# Tuning a nanobody against a bacterial RNA-binding protein

A phenylalanine sits midway along the first strand of this target, an RNA-binding protein from Eubacteriales, where the nanobody's CDR3 loop lies across its ring.

Target: MKHEFYLKTDFIKLGQLLKAAGITDSGALAKEWIRQGSVTVGGQEETRPGRKIYPGDIIFVDGQEMEEIYVFKGTETEVFSEL

Starting nanobody: QVKLQESGGGLVQPGESLTLSCAVSVRDFIAYRVGWYRQAPGKQREMVASINGGGRTNYLDSVKGRFTVSRDNTKNTVKLQMNSLKPEDTAIYYCNALILVPFGYVRYWGQGTQVTVSS

Folding the sequences together gives this model.
């Protein structure tokens, strides 16, 4: 499943991203998945939950399902006025 | 996990109607803006209709008066009633859910449902 994350800050840490994007509800589980090697950033395995993620990065989570996170720069101001 | 599932697509003749439905598997449905997008072959994906948690709607100009979006917050569903269908409405229709989250916002897409309008 493809997830489009629109980032308002300069970066987000990988562990924070998995939680914020709804891959998991728990920061502890996000860290565990990353440390187990289930996550790649730009096609390379990443085991550090503190890895900085920037607009343009693509994250794969290889678990029971393949999930992808596409990170973009957040520029849609209308979204914030409507929610 | 957030999951979106569209249904109700099909083949119809011009002037006929279809109702698309989107089931949104989330805990806090009212926090999501839900929209319908469509993509015809060789064209860019375009927003057709959207509805926020409070029921405010928006429509593509070319479908105003023909299409109606609605939501049922007790069933976590959004429907698109499409009346007076035309061949130019032929496309894959996608449900999209959007929510503000820490550090930004997230969009989730369904798999799409085909709508074909042909004489």
């Amino acid at each position: 499943m493809k997830h489009e994350f629109y980032l308002k800050t300069d970066f987000i840490k990988l562990g924070q991203l998995l939680k914020a994007a709804g891959i998991t509800d728990s920061g502890a589980l996000a860290k565990e998945w990353i440390r187990q090697g289930s996550v790649t950033v730009g096609g390379q395995e990443e085991t550090r939950p503190g890895r900085k993620i920037y607009p343009g990065d693509i994250i794969f989570v290889d678990g029971q399902e393949m999930e992808e996170i596409y990170v973009f720069k957040g520029t849609e101001t209308e979204v914030f006025s409507e929610l | 996990q957030v999951k979106l599932q569209e249904s109700g697509g099909g083949l119809v003749q011009p002037g006929e109607s279809l109702t698309l439905s989107c089931a949104v598997s989330v805990r806090d449905f009212i926090a999501y803006r839900v929209g319908w997008y469509r993509q015809a072959p060789g064209k860019q994906r375009e927003m057709v209709a959207s509805i926020n948690g409070g029921g405010r709607t928006n429509y593509l100009d070319s479908v105003k008066g023909r299409f109606t979006v609605s939501r049922d917050n007790t069933k976590n569903t959004v429907k698109l009633q499409m009346n007076s269908l035309k061949p130019e409405d032929t496309a894959i229709y996608y449900c999209n859910a959007l929510i503000l989250v820490p550090f930004g916002y997230v969009r989730y897409w369904g798999q799409g449902t085909q709508v074909t309008v042909s004489s």

Every structure and every effect on binding described here comes from computer prediction, not measurement. Residues are numbered sequentially along each chain, not by an antibody scheme.

That phenylalanine is the target's F5. Around it, binder residues R107, Y105 and F103 form backbone hydrogen bonds with target E4, Y6 and K8, while binder L100 rests against target V79 and L83. Each variant adds one binder mutation to the incumbent, the best design so far, and is compared with it.

## I99W

Binder I99, in CDR3, has no steady contact with the target. Its mutation to tryptophan is classified as neutral for predicted affinity.

W99 finds no lasting partner either, and binder Y105 loses its contact with target V79. The extra bulk apparently adds nothing useful, so the starting design remains the incumbent.

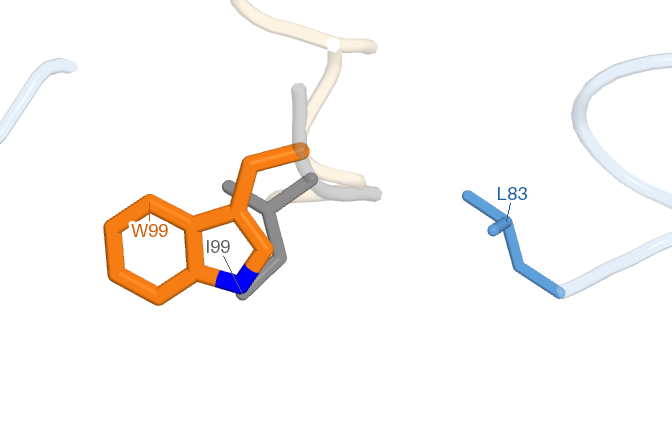
I99W near target L83, with the old side chain in gray, the new one in orange and the target in blue. Each close-up shows one of several predicted models, with close polar atoms joined by dashes; some don't hold up in repeat predictions, and the text doesn't count them.

## V101H

Binder V101, also in CDR3, lies against target F5. The predicted affinity conferred by V101H trails that of the incumbent.

The variant cannot be placed reliably on the target, so its contacts are unknown. A larger, more polar histidine probably suits the face of F5 less well than a compact hydrophobic group. Valine stays.

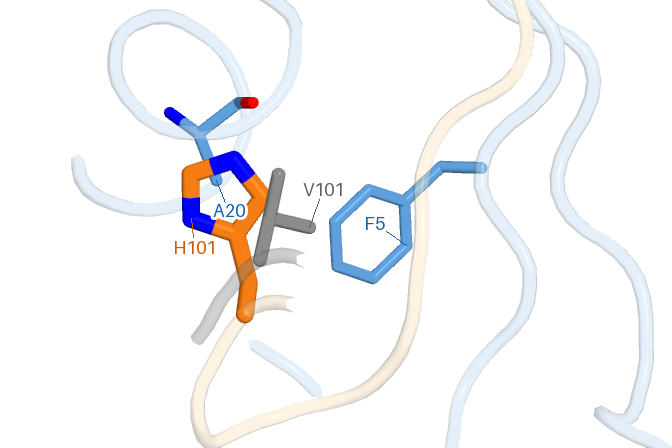
V101H with target F5 and A20.

## N52T

Binder N52, in CDR2, only grazes target E82. Carrying N52T, the modelled complex appears about as stable as the incumbent's.

T52 brushes target E82 and L83. Exchanging small polar residues at the rim likely changes too little to matter, and the mutation is not kept.

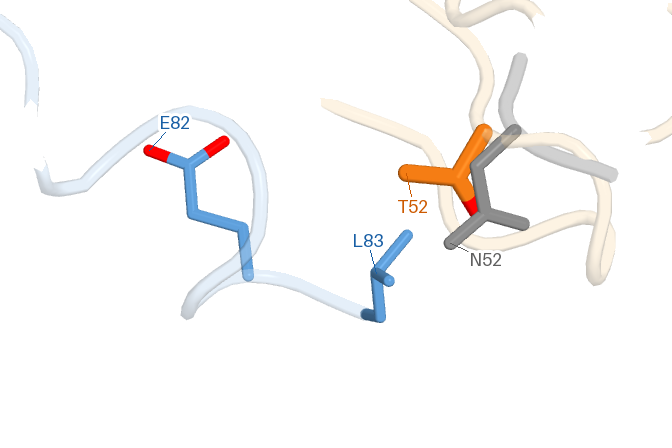
N52T with target E82 and L83.

## R107E

Binder R107, in CDR3, pairs its backbone with target E4 and lays its side chain against target Y6. The predicted effect of R107E on binding is a large reduction.

No dependable binding arrangement emerges. Glutamate offers Y6 less surface and brings negative charge close to E4, either of which could disturb the pairing. The mutation is discarded.

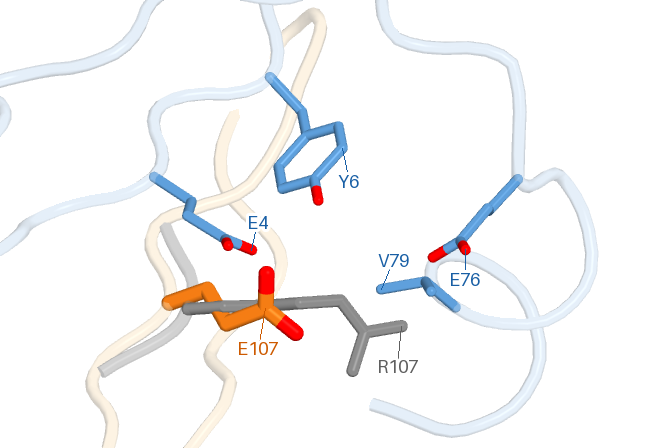
R107E, laid onto the earlier design's pose, with target E4, Y6, E76 and V79.

## F103L

Binder F103, in CDR3, touches target I12 and Q16 and makes a backbone hydrogen bond to target K8. Carrying F103L, the binder is essentially unchanged in predicted binding.

L103 keeps the K8 bond and the I12 contact but no longer reaches Q16. Binder R33 and L100 also lose packing with target E82 and L83, respectively. An aromatic ring seems dispensable here, but leucine offers no advantage and is not adopted.

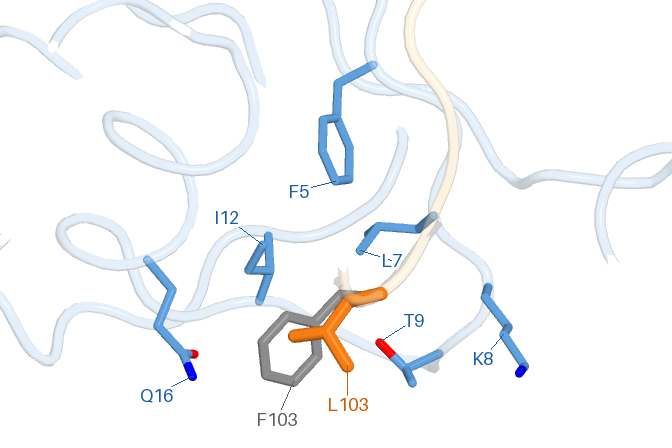
F103L with target K8, I12 and Q16.

## R56G

Binder R56, in CDR2, makes no persistent target contact. The prediction classes R56G as affinity-neutral.

G56 makes none either. Removing a side chain that is not engaged presumably costs the interface little, and the incumbent stands.

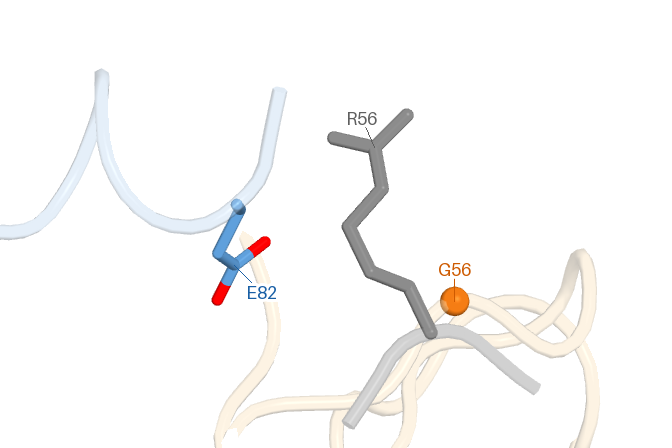
R56G with target E82.

## R107F

This mutation returns to binder R107, with its backbone bond to target E4 and its side chain against target Y6. The predicted affinity conferred by R107F exceeds that of the incumbent.

F107 has the same partners, so the difference probably lies in the quality of the contact: a rigid ring can cover a tyrosine with less loss of freedom than a flexible arginine. Together with R107E, this suggests that nonpolar surface matters more here than positive charge. The R107F variant becomes the incumbent.

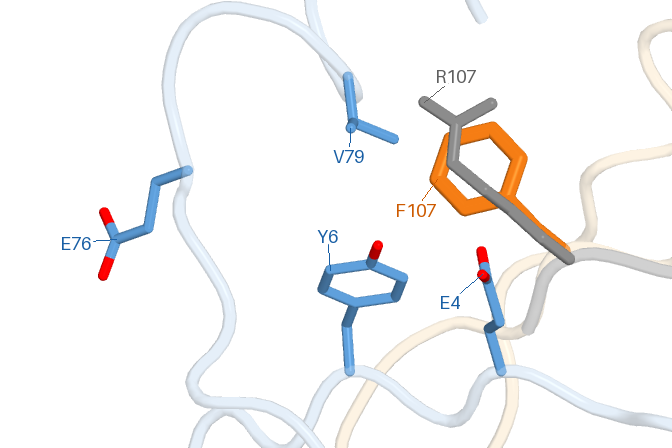
R107F with target E4, Y6, E76 and V79.

## F103Y

In the new incumbent, binder F103 contacts target T9, I12 and Q16 and retains its backbone bond to K8. With F103Y, the complex is predicted to be about as stable as before.

Y103 keeps all of these except T9 and adds a hydrogen bond to Q16. Such a bond may only replace one made with water, which would explain the lack of gain. Phenylalanine stays.

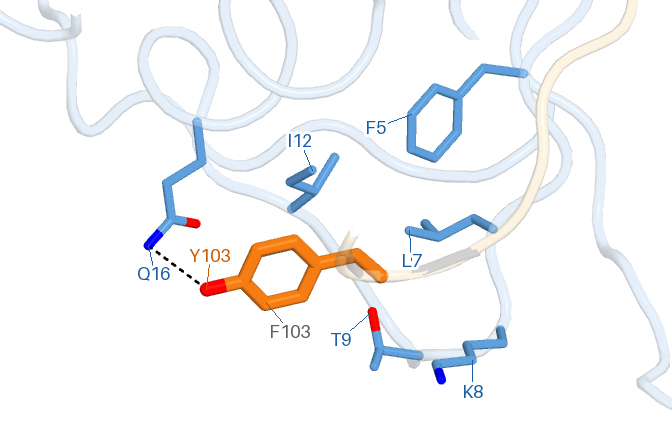
F103Y with target K8, T9, I12 and Q16.

## R27I

Binder R27, in CDR1, forms a salt bridge with target D25. Judged against the incumbent, the computed effect of R27I on binding is neutral.

I27 has no steady partner. Elsewhere, binder R56 gains a hydrogen bond to the backbone of target S81, and binder Y105 loses contact with target F80. The salt bridge may be worth little, or these shifts may offset its loss. R27I is not carried forward.

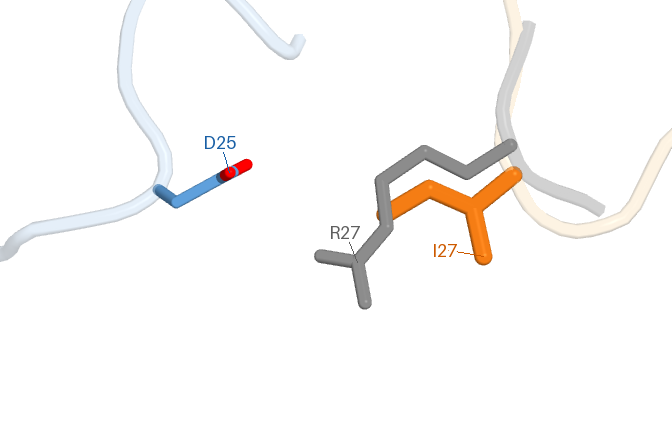
R27I with target D25.

## F103W

Here a tryptophan replaces binder F103, which meets target T9, I12 and Q16 and bonds to the K8 backbone. Predicted binding is about level with the incumbent's.

W103 trades T9 for target F5 and A20 and keeps the other partners. Binder R33 gains contact with target L83, while binder L98 and L100 lose target V79 and F80, respectively. The larger ring seems to redistribute packing without improving it, so the incumbent holds.

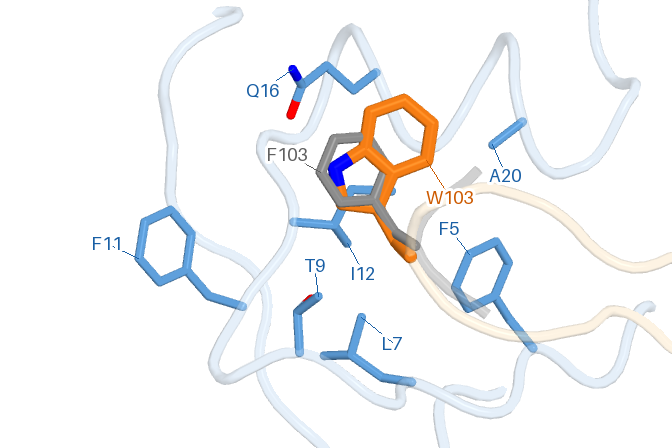
F103W with target F5, I12, Q16 and A20.

## G104Y

Binder G104, in CDR3, lightly brushes target F5, Y6 and K8. G104Y is classified as strongly affinity-reducing in the prediction.

The model finds no convincing placement for this variant. Glycine sits between two residues that bond to the target backbone, and it may be needed for its small size or for the backbone angles it allows. G104 is retained.

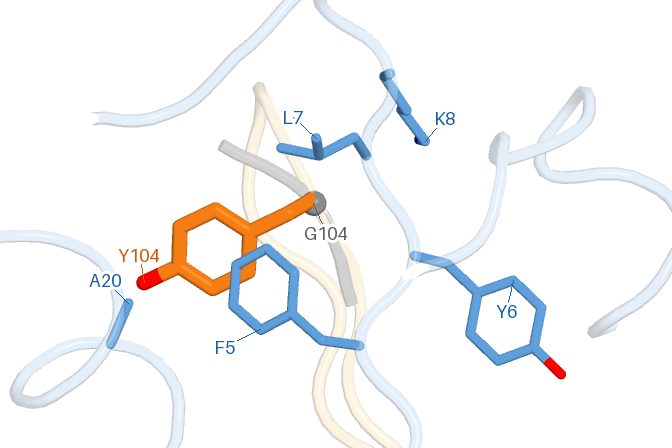
G104Y with target F5, Y6 and K8.

## I99T

Binder I99, still without a steady target contact, now changes to threonine. The affinity predicted for I99T surpasses the incumbent's.

T99 only skims target L83, but new contacts appear elsewhere. Binder V2 and W109 form backbone hydrogen bonds with target G22 and K2, respectively, and binder P102 settles against target A20. Since tryptophan here brought no gain, a smaller, more polar residue may help indirectly by letting the loop seat differently. I99T joins R107F in the incumbent.

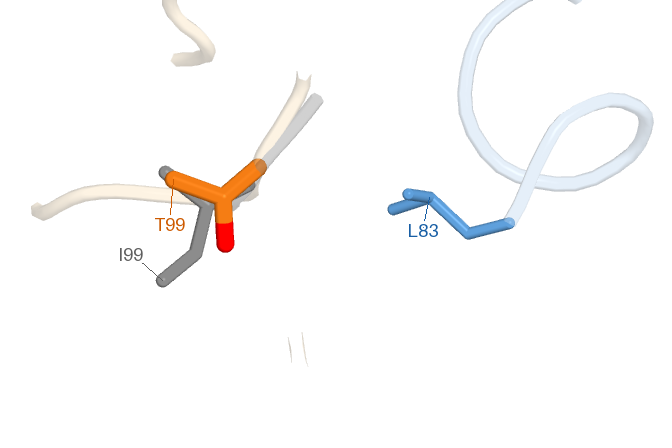
I99T with target L83.

## F103I

In this incumbent, binder F103 touches target I12 and Q16 and bonds to the K8 backbone. Carrying F103I, the modelled complex appears far less stable.

I103 keeps K8 and I12 and reaches target F5 and L7, but loses Q16. Binder P102 leaves target A20, and binder Y105 leaves the side of K8. Leucine also lost Q16 without penalty, so that loss is an unlikely explanation. Isoleucine branches next to the backbone, unlike leucine, tyrosine and tryptophan, and may distort the loop, although those three were tested in earlier backgrounds. F103 stays.

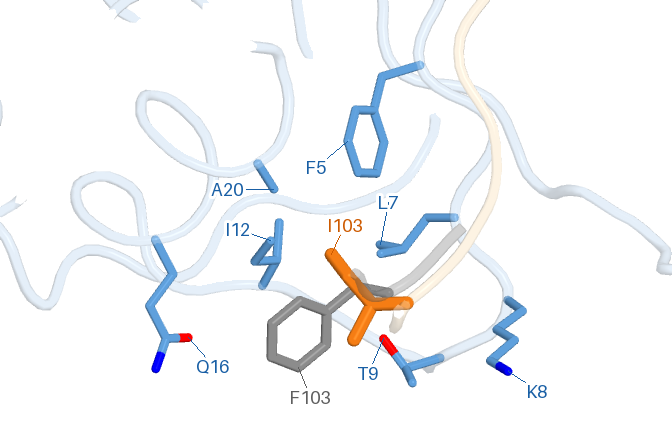
F103I with target F5, L7, K8, I12 and Q16.

## L98W

Binder L98, in CDR3, rests against target L83. The effect of L98W, judged against the incumbent, is a steep reduction in predicted binding.

W98 makes only glancing contact with target V79 and E82. The contacts that arrived with I99T, from binder V2, P102 and W109, all disappear. The bulky ring probably shifts how the binder sits, and the mutation is dropped.

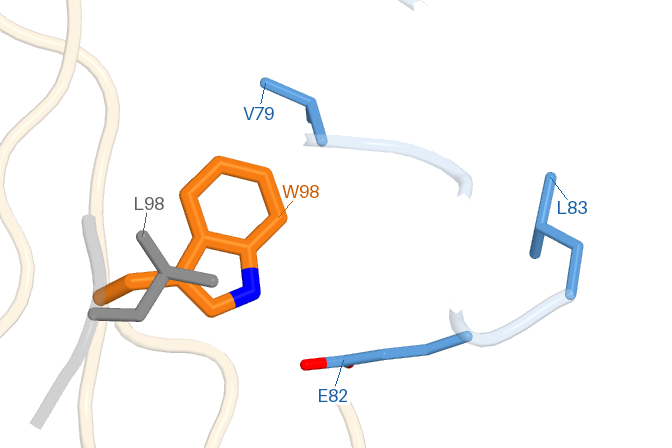
L98W with target V79, E82 and L83.

## Y108Q

Binder Y108, in CDR3, contacts target M1, H3 and A21 and hydrogen-bonds to the A21 backbone. Carrying Y108Q, the binder is severely impaired in predicted binding.

Its position on the target becomes uncertain. Glutamine can form hydrogen bonds, but it likely cannot match the reach and broad, flat surface of tyrosine. Y108 is kept.

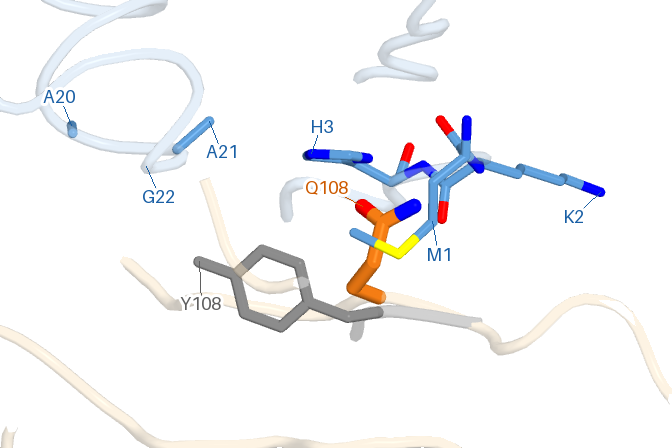
Y108Q, laid onto the earlier design's pose, with target M1, H3 and A21.

## L98I

Binder L98, the neighbor of target L83, now changes to its isomer isoleucine. The predicted classification of L98I is affinity-reducing.

I98 hardly reaches L83, and the backbone bonds from binder V2 and W109 are lost. With both a larger residue and one of equal size faring worse, this position seems to depend on leucine's shape. The incumbent is unchanged.

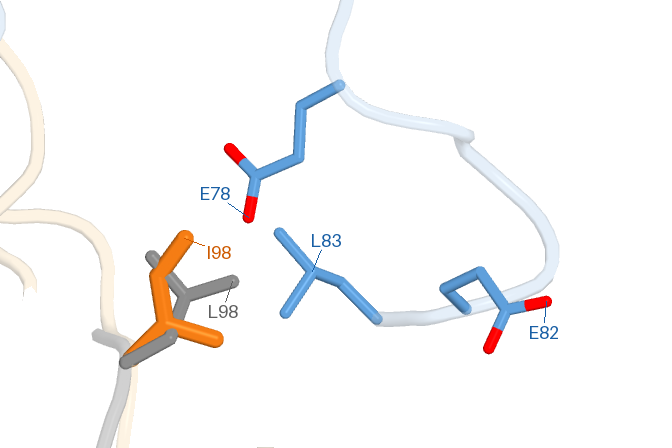
L98I with target E78, E82 and L83.

## V106I

Binder V106, in CDR3, sits against target F5. The computed affinity conferred by V106I exceeds the incumbent's.

I106 keeps F5 and also reaches target H3 and A21, though binder V2 loses its backbone bond to target G22. The added carbon plausibly fills spare room while preserving the branched shape that suits a strand. V106I joins R107F and I99T in the incumbent.

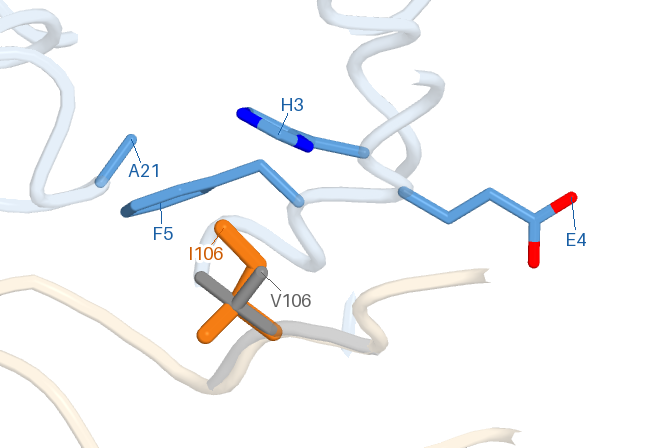
V106I with target H3, F5 and A21.

## Y105L

Binder Y105, in CDR3, contacts target Y6, K8, G74 and V79. It pairs its backbone with Y6 and hydrogen-bonds to the backbone of target T75. With Y105L, the predicted complex is much less stable than the incumbent's.

L105 retains the backbone pairing and V79 and picks up target L83, but gives up the other side-chain contacts. Binder L100 and P102 also lose target V79 and A20, respectively. Tyrosine's ring and hydroxyl seem to tie separate parts of the target together in a way leucine cannot, so Y105 stays.

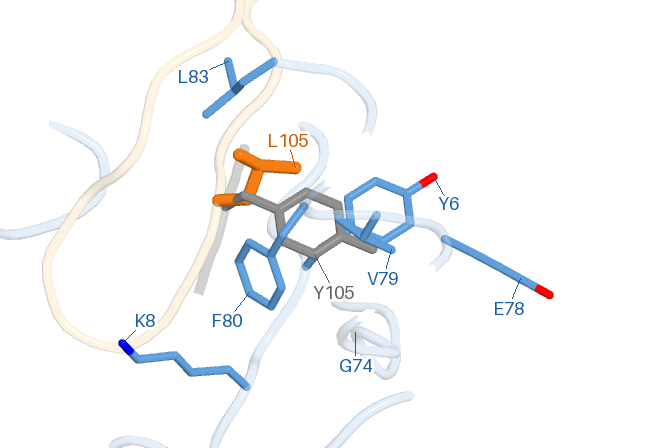
Y105L with target Y6, K8, G74, V79 and L83.

## The resulting design

The best design carries I99T, V106I and R107F, all in CDR3. It is predicted to bind far better than the starting nanobody, with a confidently modelled interface.

Final nanobody: QVKLQESGGGLVQPGESLTLSCAVSVRDFIAYRVGWYRQAPGKQREMVASINGGGRTNYLDSVKGRFTVSRDNTKNTVKLQMNSLKPEDTAIYYCNALTLVPFGYIFYWGQGTQVTVSS

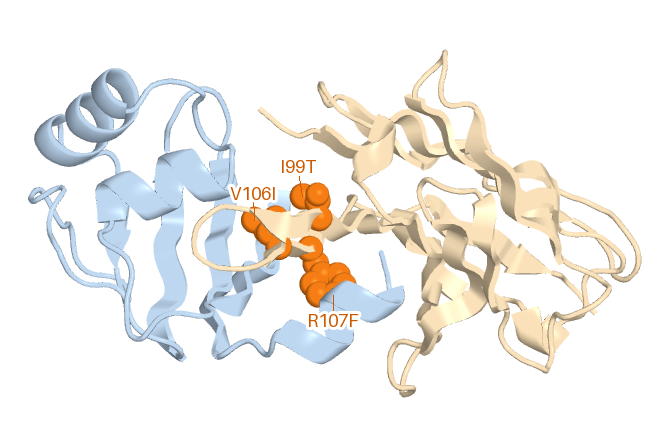
The whole final complex, with the target in pale blue, the binder in pale orange and the side chains that differ from the start as orange spheres.

## What this target wants from a binder

The predictions favor a binder that runs alongside the target's first strand, with backbone hydrogen bonds from binder positions 103, 105, 107 and 109 to target K8, Y6, E4 and K2. Aromatic side chains suit this stretch: phenylalanine at 107 against target Y6, tyrosine at 105 spanning target Y6 to V79, and tyrosine at 108 by target H3 and A21.

Target F5 is best served by branched hydrophobic residues, valine at binder 101 and isoleucine at 106. The models also prefer glycine at 104, threonine at 99 and leucine at 98, beside target L83. Position 103 accepts phenylalanine, tyrosine, tryptophan or leucine, while the mutations tried at 27, 52 and 56 make little predicted difference.

The predictions argue against negative charge at binder 107, bulk at 98 or 104, histidine at 101, isoleucine at 98 or 103, and replacing the tyrosine at 105 with leucine or the one at 108 with glutamine.